Scientist: The target is an HTH tetR-type domain-containing protein from Streptomyces: MPKKVDHEARRQEISEALWRIASTRGLDGASLRDVAAEAGISLGRLQHYFRTKDEMLVFALRYINRLAADRIRARIEALAEGPTPREVLRACLSGMLPLDDRSRVGLLVGAAYYARAVHDEALRAEAENGIPQLRAFFADQLRLAADRGELPPERATEDEAMLLISTADGLATYVLLGVHDPETALRLLDLQLANLFGVEGMEGADAVGRASSASAAASPGRVPSVLVGDRSASSASVGNGPAPAAERA

The starting binder is a nanobody, numbered sequentially along its chain: AVQLQASGGGFVQPGGSLRLSCAASGFTDDIIYMGWFRQAPGKEREFVSAIGLKTGTTYYADSVKGRFTISRDNSKNTVYLQMNSLRAEDTATYYCAAFGITFGIFLVFYSYWGQGTQVTVSS

Here is the predicted structure of the unmutated complex.
Amino acid sequence: MPKKVDHEARRQEISEALWRIASTRGLDGASLRDVAAEAGISLGRLQHYFRTKDEMLVFALRYINRLAADRIRARIEALAEGPTPREVLRACLSGMLPLDDRSRVGLLVGAAYYARAVHDEALRAEAENGIPQLRAFFADQLRLAADRGELPPERATEDEAMLLISTADGLATYVLLGVHDPETALRLLDLQLANLFGVEGMEGADAVGRASSASAAASPGRVPSVLVGDRSASSASVGNGPAPAAERA
Amino acid sequence: AVQLQASGGGFVQPGGSLRLSCAASGFTDDIIYMGWFRQAPGKEREFVSAIGLKTGTTYYADSVKGRFTISRDNSKNTVYLQMNSLRAEDTATYYCAAFGITFGIFLVFYSYWGQGTQVTVSS
């Protein structure tokens, strides 16, 4: 007996076809016709669900981010001892790295979206609120860590939060470009976190850092200003500690 | 957006009990866990307890383990903190918080904070 196909399930199937195109040959020049062919449906049937490539990109990006959010939520809820601010920061930031095929695809779809949004106010409006909210959340975690004595209070700032986000974005871009592998990106992220949370970790790092660290971190290089659309790292853990009394929006 | 309303504070003698409530409203489906923090005058805000809204997993600060119990209602939009064997050092403003993840063009992690409710433990 044929099952009824709901509208949402069809959009998800089309999004998965788009993801297969992204993972094999990129999204530059991919048309609604190309996606329809990959999905095994007519162009007219695809256009019943998405009138434009931009509508399809937005839906596909939202869908992959929903799947990522579900995975991250499950990981956070599995933390046995209650997550510290540092554990939350690391889980979220490592979740911004392309550590598996799905997260890699999400970053590629996100890059295609941002390239188009530069010249399209409606697409840009969809993006406008996320980075400020993420910055505020990371700043909250830094404040909670400072309240616990885990970093200097003067470093618990929105600027430091933005630097962490920017570092994760840059590391992700270089994984996508093949400059370094995912394990190297994680190691460099952990190095930045160790520098930020400093005093207790500095004894070991100081001894090693004097000997070698300058040559290892030579060139962060050309970092595209691409905003990351998919932040589902397979190993990310996210939780929360004390937060300031704040009406942060 | 999520809004949090905390209630149940008051005055109690040492050894007494109070029950705090925190109701979440708005777009609550994205909340991962809700919990309680407290702040005494002149001190930093400290974690008290949290509960995962889907799993029911509970977390407690060492200072309250065995005395406080966090729970949730069937709708998972209200959490309770049962505070037993109260001590003078439990005197603080208690804040409810909710932490979550949402999605759109990218993933966003967020926190929301309620207004405080005063708990005073004195003879």
């Amino acid at each position: 007996m044929p099952k009824k196909v709901d509208h949402e399930a069809r959009r998800q199937e089309i999004s998965e076809a788009l993801w297969r195109i992204a993972s094999t040959r990129g999204l530059d020049g991919a048309s609604l016709r190309d996606v329809a062919a990959e999905a095994g449906i007519s162009l007219g049937r695809l256009q019943h669900y998405f009138r434009t490539k931009d509508e399809m990109l937005v839906f596909a990006l939202r869908y992959i981010n929903r799947l990522a959010a579900d995975r991250i939520r499950a990981r956070i809820e599995a933390l046995a001892e209650g997550p510290t601010p540092r554990e939350v920061l690391r889980a979220c930031l490592s979740g911004m790295l392309p550590l598996d095929d799905r997260s890699r695809v999400g970053l590629l779809v996100g890059a295609a979206y941002y390239a188009r949004a530069v010249h399209d106010e409606a697409l840009r409006a969809e993006a406008e609120n996320g980075i400020p909210q993420l910055r505020a959340f990371f700043a909250d975690q830094l404040r909670l860590a400072a309240d616990r004595g885990e970093l200097p209070p003067e470093r618990a700032t929105e600027d430091e939060a933005m630097l962490l986000i920017s570092t994760a974005d840059g590391l992700a871009t270089y994984v996508l470009l093949g400059v370094h592998d995912p394990e190297t990106a994680l190691r460099l992220l952990d190095l930045q976190l160790a520098n930020l949370f400093g005093v207790e970790g500095m004894e070991g790092a100081d001894a090693v850092g004097r000997a070698s660290s300058a040559s290892a971190a030579a060139s962060p290089g050309r970092v595209p200003s691409v905003l990351v659309g998919d932040r589902s790292a397979s190993s990310a853990s996210v939780g929360n500690g004390p937060a300031p009394a704040a009406e942060r929006a | 957006a999520v809004q949090l309303q905390a209630s149940g504070g008051g005055f109690v003698q040492p050894g007494g009990s109070l029950r705090l409530s925190c109701a979440a409203s708005g777009f609550t489906d994205d909340i991962i866990y809700m919990g309680w923090f407290r702040q005494a005058p002149g001190k930093e805000r400290e974690f008290v307890s949290a509960i995962g809204l889907k799993t029911g997993t509970t977390y407690y600060a060492d200072s309250v383990k065995g005395r406080f119990t966090i729970s949730r209602d069937n709708s998972k939009n209200t959490v309770y903190l049962q505070m037993n064997s109260l001590r003078a050092e439990d005197t603080a403003t208690y804040y409810c918080a909710a932490f979550g993840i949402t999605f759109g063009i990218f993933l966003v992690f967020y926190s929301y904070w309620g207004q405080g409710t005063q708990v005073t433990v004195s003879s």

Colleague: Every structure and effect on binding here comes from computational prediction, not measurement.

Scientist: Does p.Ile31Leu, in the binder's CDR1, favour binding or disfavour it?

Colleague: It is predicted to disfavour it. Ile31 has no consistent contact with the target, yet with leucine the nanobody cannot be placed reliably. Moving the side chain's branch point might alter the loop's shape, but the contacts offer no explanation.

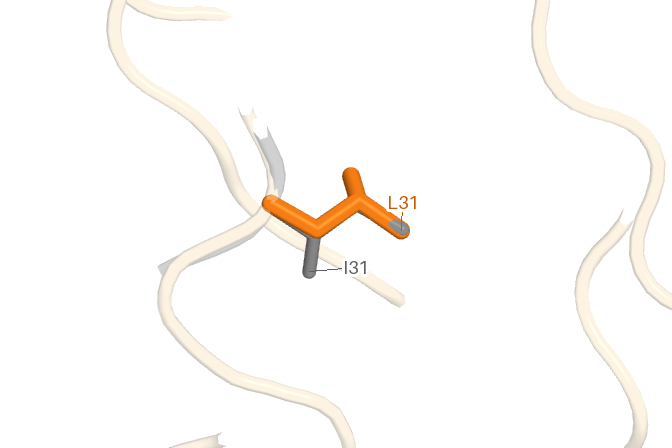
The p.Ile31Leu mutant is overlaid on the earlier pose, old side chain gray and new orange, with no target residue (blue in other close-ups) near enough to draw. These views use one predicted model apiece and draw its polar contacts as dashes; the text follows the consensus of the predictions, so the two can differ.

Scientist: Does p.Tyr110Asn, in CDR3, improve complementarity with the target?

Colleague: No, predicted binding worsens. Tyr110 only grazes target Phe137, and with the smaller, polar asparagine no dependable binding arrangement emerges. So faint a contact hardly accounts for the loss.

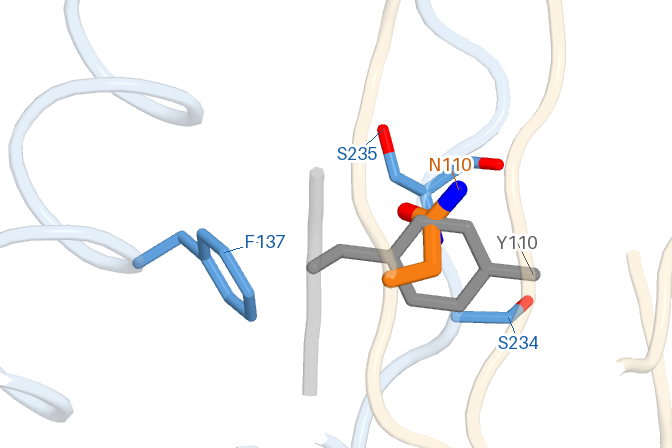
The p.Tyr110Asn site is shown with target Phe137, Ser234 and Ser235.

Scientist: Does the p.Tyr33Val/p.Thr57Ser mutant bind less well than the current lead, still the starting design?

Colleague: Yes, far less well in the prediction. Tyr33 in CDR1 rests against target Ile76, while Thr57 in CDR2 has no stable partner. The mutant's placement is uncertain. Valine may be too short to replace the ring, though either mutation could contribute.

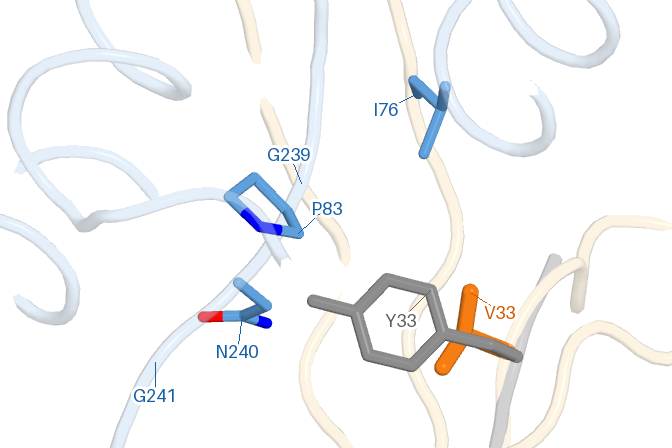
The p.Tyr33Val mutation is overlaid on the earlier pose near target Ile76, Pro83 and Asn240.

Scientist: Is p.Thr57Phe/p.Phe99Leu favourable or unfavourable?

Colleague: Strongly unfavourable, as modelled. Neither Thr57 nor CDR3's Phe99 consistently touches the target, and the mutant finds no convincing position on it. Adding a ring to one loop and removing one from another could disturb the nanobody's own packing, but the contacts cannot settle that.

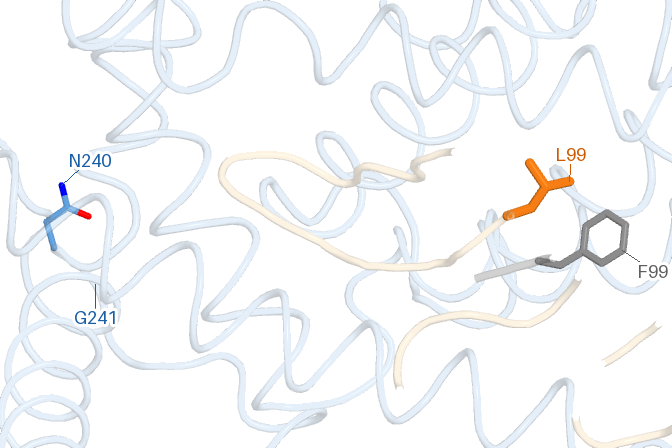
The p.Phe99Leu site appears beside target Asn240 and Gly241.

Scientist: Does p.Tyr33Ile/p.Phe99Gly make the surfaces fit better?

Colleague: No, computed binding worsens greatly. The binder loses the ring that meets target Ile76, and no reliable complex emerges. Glycine may also loosen CDR3, so the blame cannot be assigned. The starting design remains the current lead.

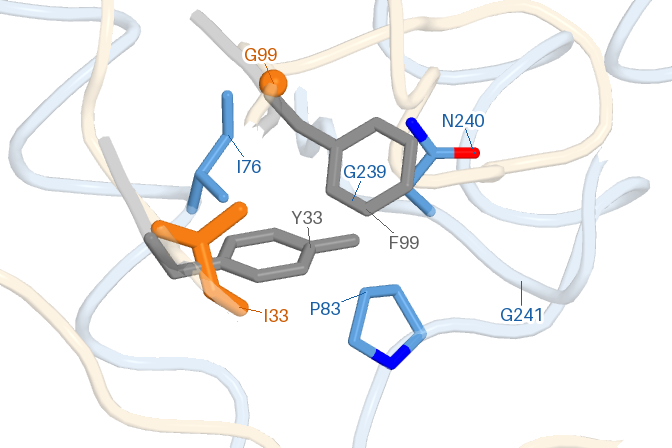
The p.Tyr33Ile/p.Phe99Gly mutant is overlaid on the earlier pose near target Ile76, Pro83 and Asn240.

Scientist: Does p.Phe103Tyr/p.Val108Lys, both in CDR3, weaken binding?

Colleague: No, it is predicted to bind better. Tyr103 keeps phenylalanine's contacts with target Asn65 and Arg66 and adds Ala69, and its hydroxyl plausibly suits that partly polar stretch of helix. Where Val108 lies against target Gln133, the long, positive Lys108 forms a salt bridge with target Glu128. The nanobody also shifts, bringing its framework Phe37 against target Leu144. This mutant alone cannot credit either mutation, and both go forward in the new lead.

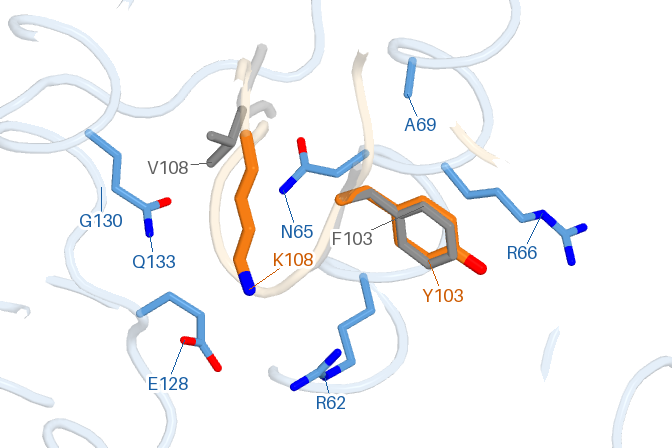
The p.Phe103Tyr/p.Val108Lys sites are shown with target Asn65, Arg66, Ala69, Glu128 and Gln133.

Scientist: Does adding p.Gly104Ser in CDR3 help binding or hinder it?

Colleague: Neither, it seems from the prediction. Both residues hydrogen-bond to target Asn65 through the backbone, which may be why a small side chain is tolerated. As the binder moves, its Lys108 meets target Gln133 and its Phe37 leaves target Leu144. The current lead keeps glycine.

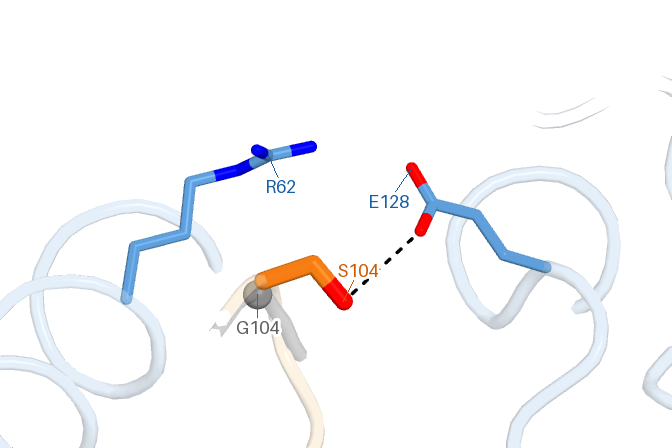
The p.Gly104Ser site appears with target Arg62 and Glu128.

Scientist: Does p.Tyr33Ala improve the fit at the interface?

Colleague: No, predicted binding falls sharply. In the current lead Tyr33 lies against target Pro83, and with alanine the binder has no well-defined placement. This mutation isolates position 33, suggesting that a methyl group cannot replace the broad packing surface of the ring. Tyr33 stays.

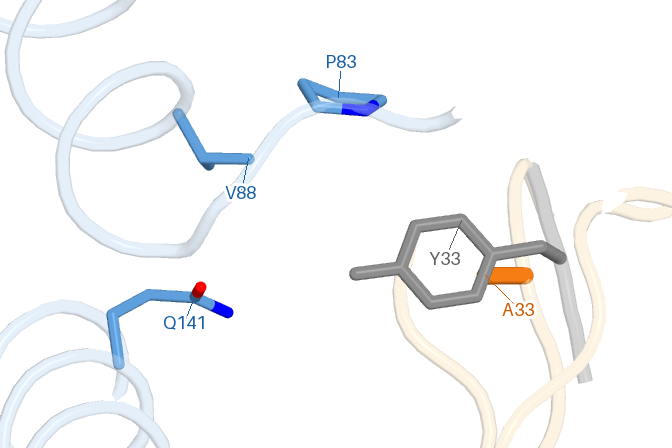
The p.Tyr33Ala site is shown with target Pro83, Val88 and Gln141.

Scientist: With p.Tyr110Asn now made in the current lead, does the mutant bind less well?

Colleague: No, it is expected to bind better, and becomes the current lead. Tyr110 just brushes target Phe137, and Asn110 has no lasting contact. The binder settles differently, however, and its Tyr33 gains target Pro224, Val226 and Leu227. Meanwhile binder Phe37, Tyr59 and Phe109 part from target Leu144, Pro83 and Ile72, respectively. Removing the bulky ring may permit a better overall seating. The same mutation hurts the starting design, so its benefit appears to depend on the mutations at 103, 108 or both.

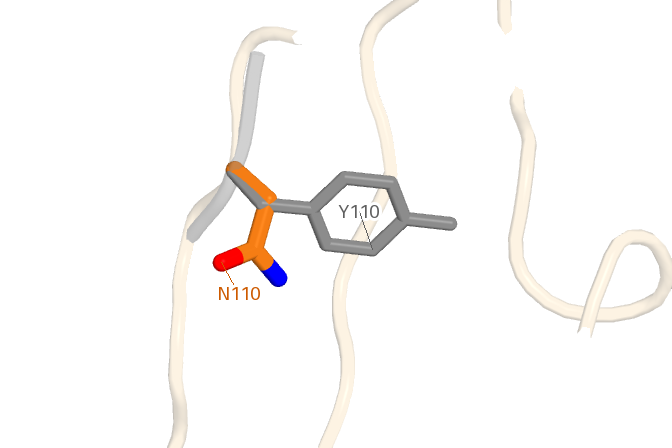
The p.Tyr110Asn site is shown with the old binder overlaid on the new pose and no target residue near enough to draw.

Scientist: Does p.Asp30Ser, in CDR1, favour binding or disfavour it?

Colleague: Neither, as far as the prediction shows. Asp30 forms a salt bridge with target Arg73, which neutral serine scarcely reaches. The binder shifts, and its Lys108 also loses the bridge to target Glu128. Such charge pairs may add little here, perhaps because water competes for them. Asp30 is retained.

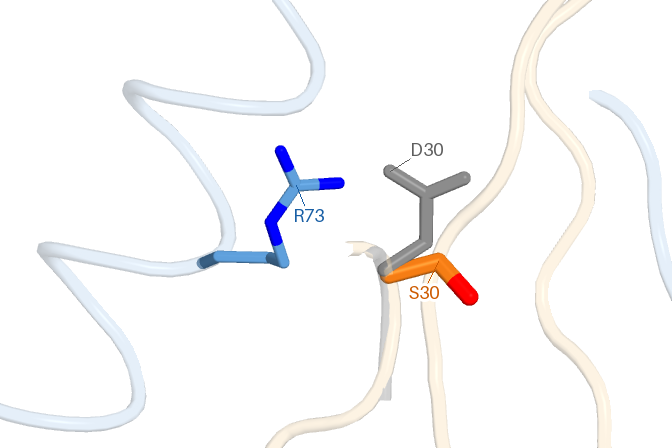
The p.Asp30Ser site appears beside target Arg73.

Scientist: Does p.Ile105Leu/p.Phe106Ser, in CDR3, improve complementarity?

Colleague: No, modelled binding worsens. Ile105 nestles among target Val58, Leu61, Tyr113, Glu126 and Ala127. Leucine trades Val58 for Arg62 and keeps the backbone hydrogen bond to target Asn65. Phe106 covers target Tyr114, Ala127, Gly130 and Ile131, whereas serine merely skims Asn65 and Gly130. Lost hydrophobic packing is a likely cause, though the mutations come together and the binder also moves.

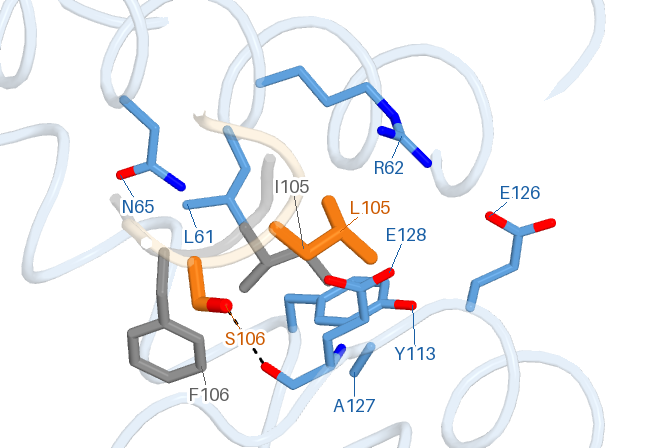
The p.Ile105Leu/p.Phe106Ser sites are shown with target Leu61, Arg62, Asn65, Tyr113 and Ala127.

Scientist: Does the p.Thr55Ser/p.Ile105Leu mutant bind less well than the current lead?

Colleague: Yes, less well by prediction. Thr55 in CDR2 leans on target Glu77, and serine, a methyl group smaller, hardly touches it. In the shifted complex, Leu105 keeps target Val58 but exchanges Ala127 for Arg62. Isoleucine's shape may fit this pocket better, but leucine is not tested alone. Neither mutation is kept.

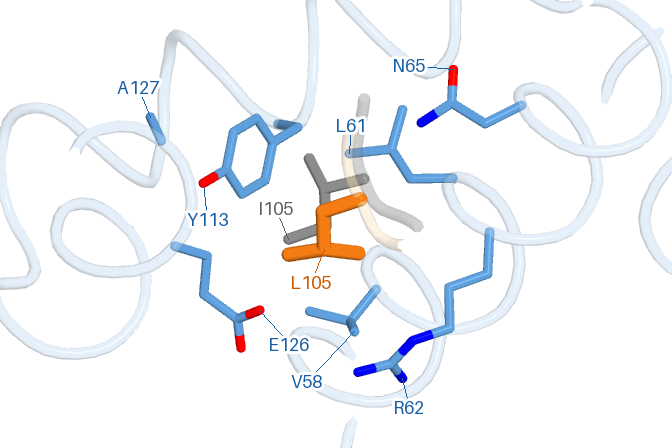
The p.Ile105Leu site appears among target Val58, Leu61, Arg62, Tyr113 and Ala127.

Scientist: Does p.Phe99Arg work for binding or against it?

Colleague: Heavily against it, in the prediction. In the current lead Phe99 sits against target Phe137 and Val226, and with arginine no trustworthy arrangement is found. A charged group is probably costly to bury against those nonpolar side chains.

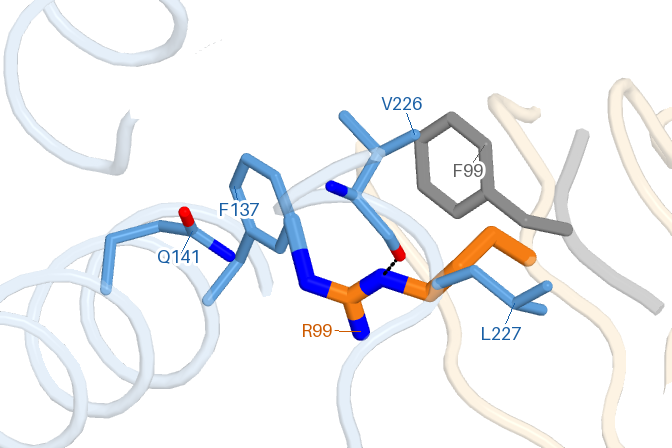
The p.Phe99Arg site is shown with target Phe137, Gln141, Val226 and Leu227.

Scientist: Does the reversion p.Tyr103Phe give a better fit?

Colleague: No, computed binding becomes far worse. Tyr103 lies along target Asn65 and Arg66, while phenylalanine keeps Asn65 but leaves Arg66 for Ala68 and Ala69. Binder Ile105 then loses target Val58 and Ala127, and binder Lys54 loses target Glu77. Only a hydroxyl is removed, so it may keep the ring toward the more polar surface and the loop seated, although no hydrogen bond from it is evident.

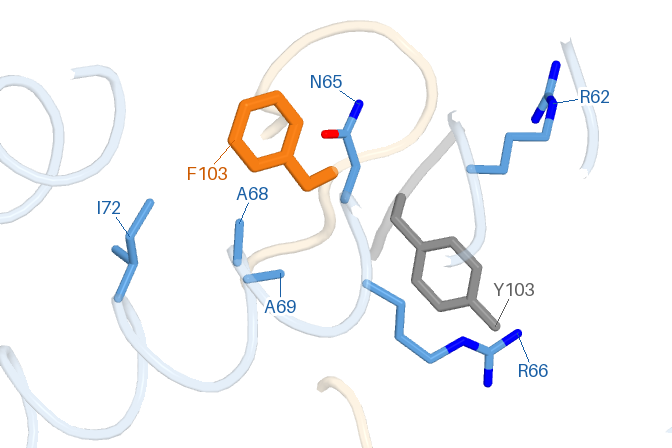
The p.Tyr103Phe site appears with target Asn65, Arg66, Ala68 and Ala69.

Scientist: Does p.Phe106Ser on its own bind less well than the current lead?

Colleague: Yes, it is predicted to bind much less well. Serine makes a hydrogen bond to the backbone of target Gly130 but gives up the ring's packing with Tyr114, Ala127 and Ile131, apparently a poor exchange. Binder Tyr33 also leaves target Ile76, and Lys108 loses its salt bridge. The contacts do not clearly explain why the loss is milder alongside p.Ile105Leu.

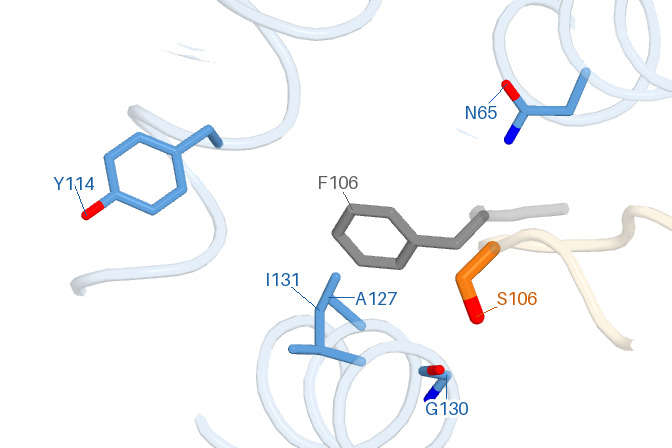
The p.Phe106Ser site is shown with target Tyr114, Ala127, Gly130 and Ile131.

Scientist: Does p.Phe99Tyr/p.Tyr103Phe favour binding or disfavour it?

Colleague: It disfavours it, as modelled. Binder residue 99 moves from target Phe137 and Val226 to Leu227 and Asp230, and binder Ser111 gains a hydrogen bond to that aspartate. Phe103 again leaves target Arg66, now for Ala68, Ala69 and Ile72, while binder Ile105 loses target Val58. The setback is smaller than with p.Tyr103Phe alone, so Tyr99 may partly compensate, but the current lead stands.

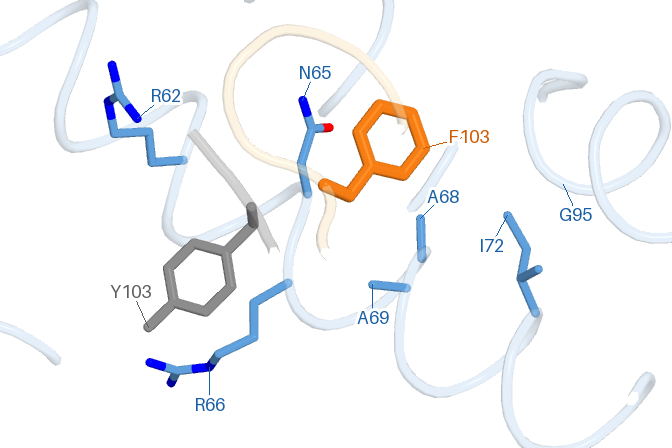
The p.Tyr103Phe site in this double mutant appears with target Asn65, Arg66, Ala68, Ala69 and Ile72.

Scientist: Which design comes out best overall?

Colleague: The one carrying p.Phe103Tyr/p.Val108Lys/p.Tyr110Asn. It is predicted to bind far better than the start, with moderate confidence in its interface. Its sequence is: AVQLQASGGGFVQPGGSLRLSCAASGFTDDIIYMGWFRQAPGKEREFVSAIGLKTGTTYYADSVKGRFTISRDNSKNTVYLQMNSLRAEDTATYYCAAFGITYGIFLKFNSYWGQGTQVTVSS

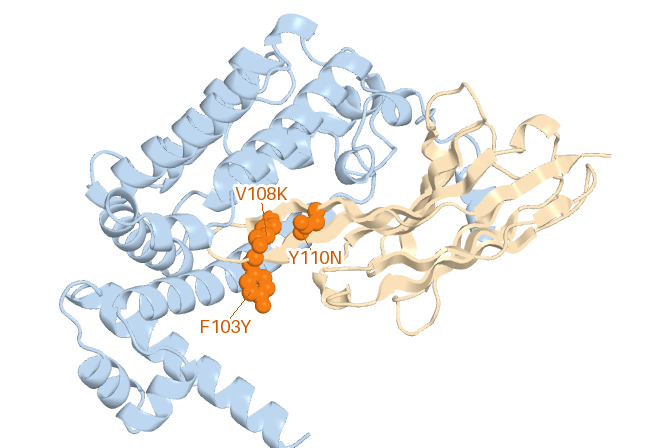
The whole final complex shows the target in pale blue and the binder in pale orange, with side chains that differ from the start as orange spheres.

Scientist: So what does this target want from a binder?

Colleague: The predictions favour a largely hydrophobic CDR3 laid against the target's helices. The clearest preferences are tyrosine at binder position 103, beside target Asn65 and Arg66, and phenylalanine at 106, against target Tyr114 and Ile131. They also favour an uncharged ring at 99 and tyrosine at 33 in CDR1, both reaching target Val226. Binder Ile101, Leu107 and Phe109 supply further packing, though their importance is untested, and the backbone at 104 and 105 hydrogen-bonds to target Asn65.

Binder Ile105, Thr55 and Lys108 are worth keeping, on the weaker evidence of paired mutations, while serine is tolerated at 30 or 104. Asn110 is favoured with Tyr103 and Lys108 in place, but not in the starting design. The predictions argue against shrinking the rings at 33 and 106, putting arginine at 99, removing the hydroxyl at 103, or replacing Ile31 with leucine, conservative as that looks.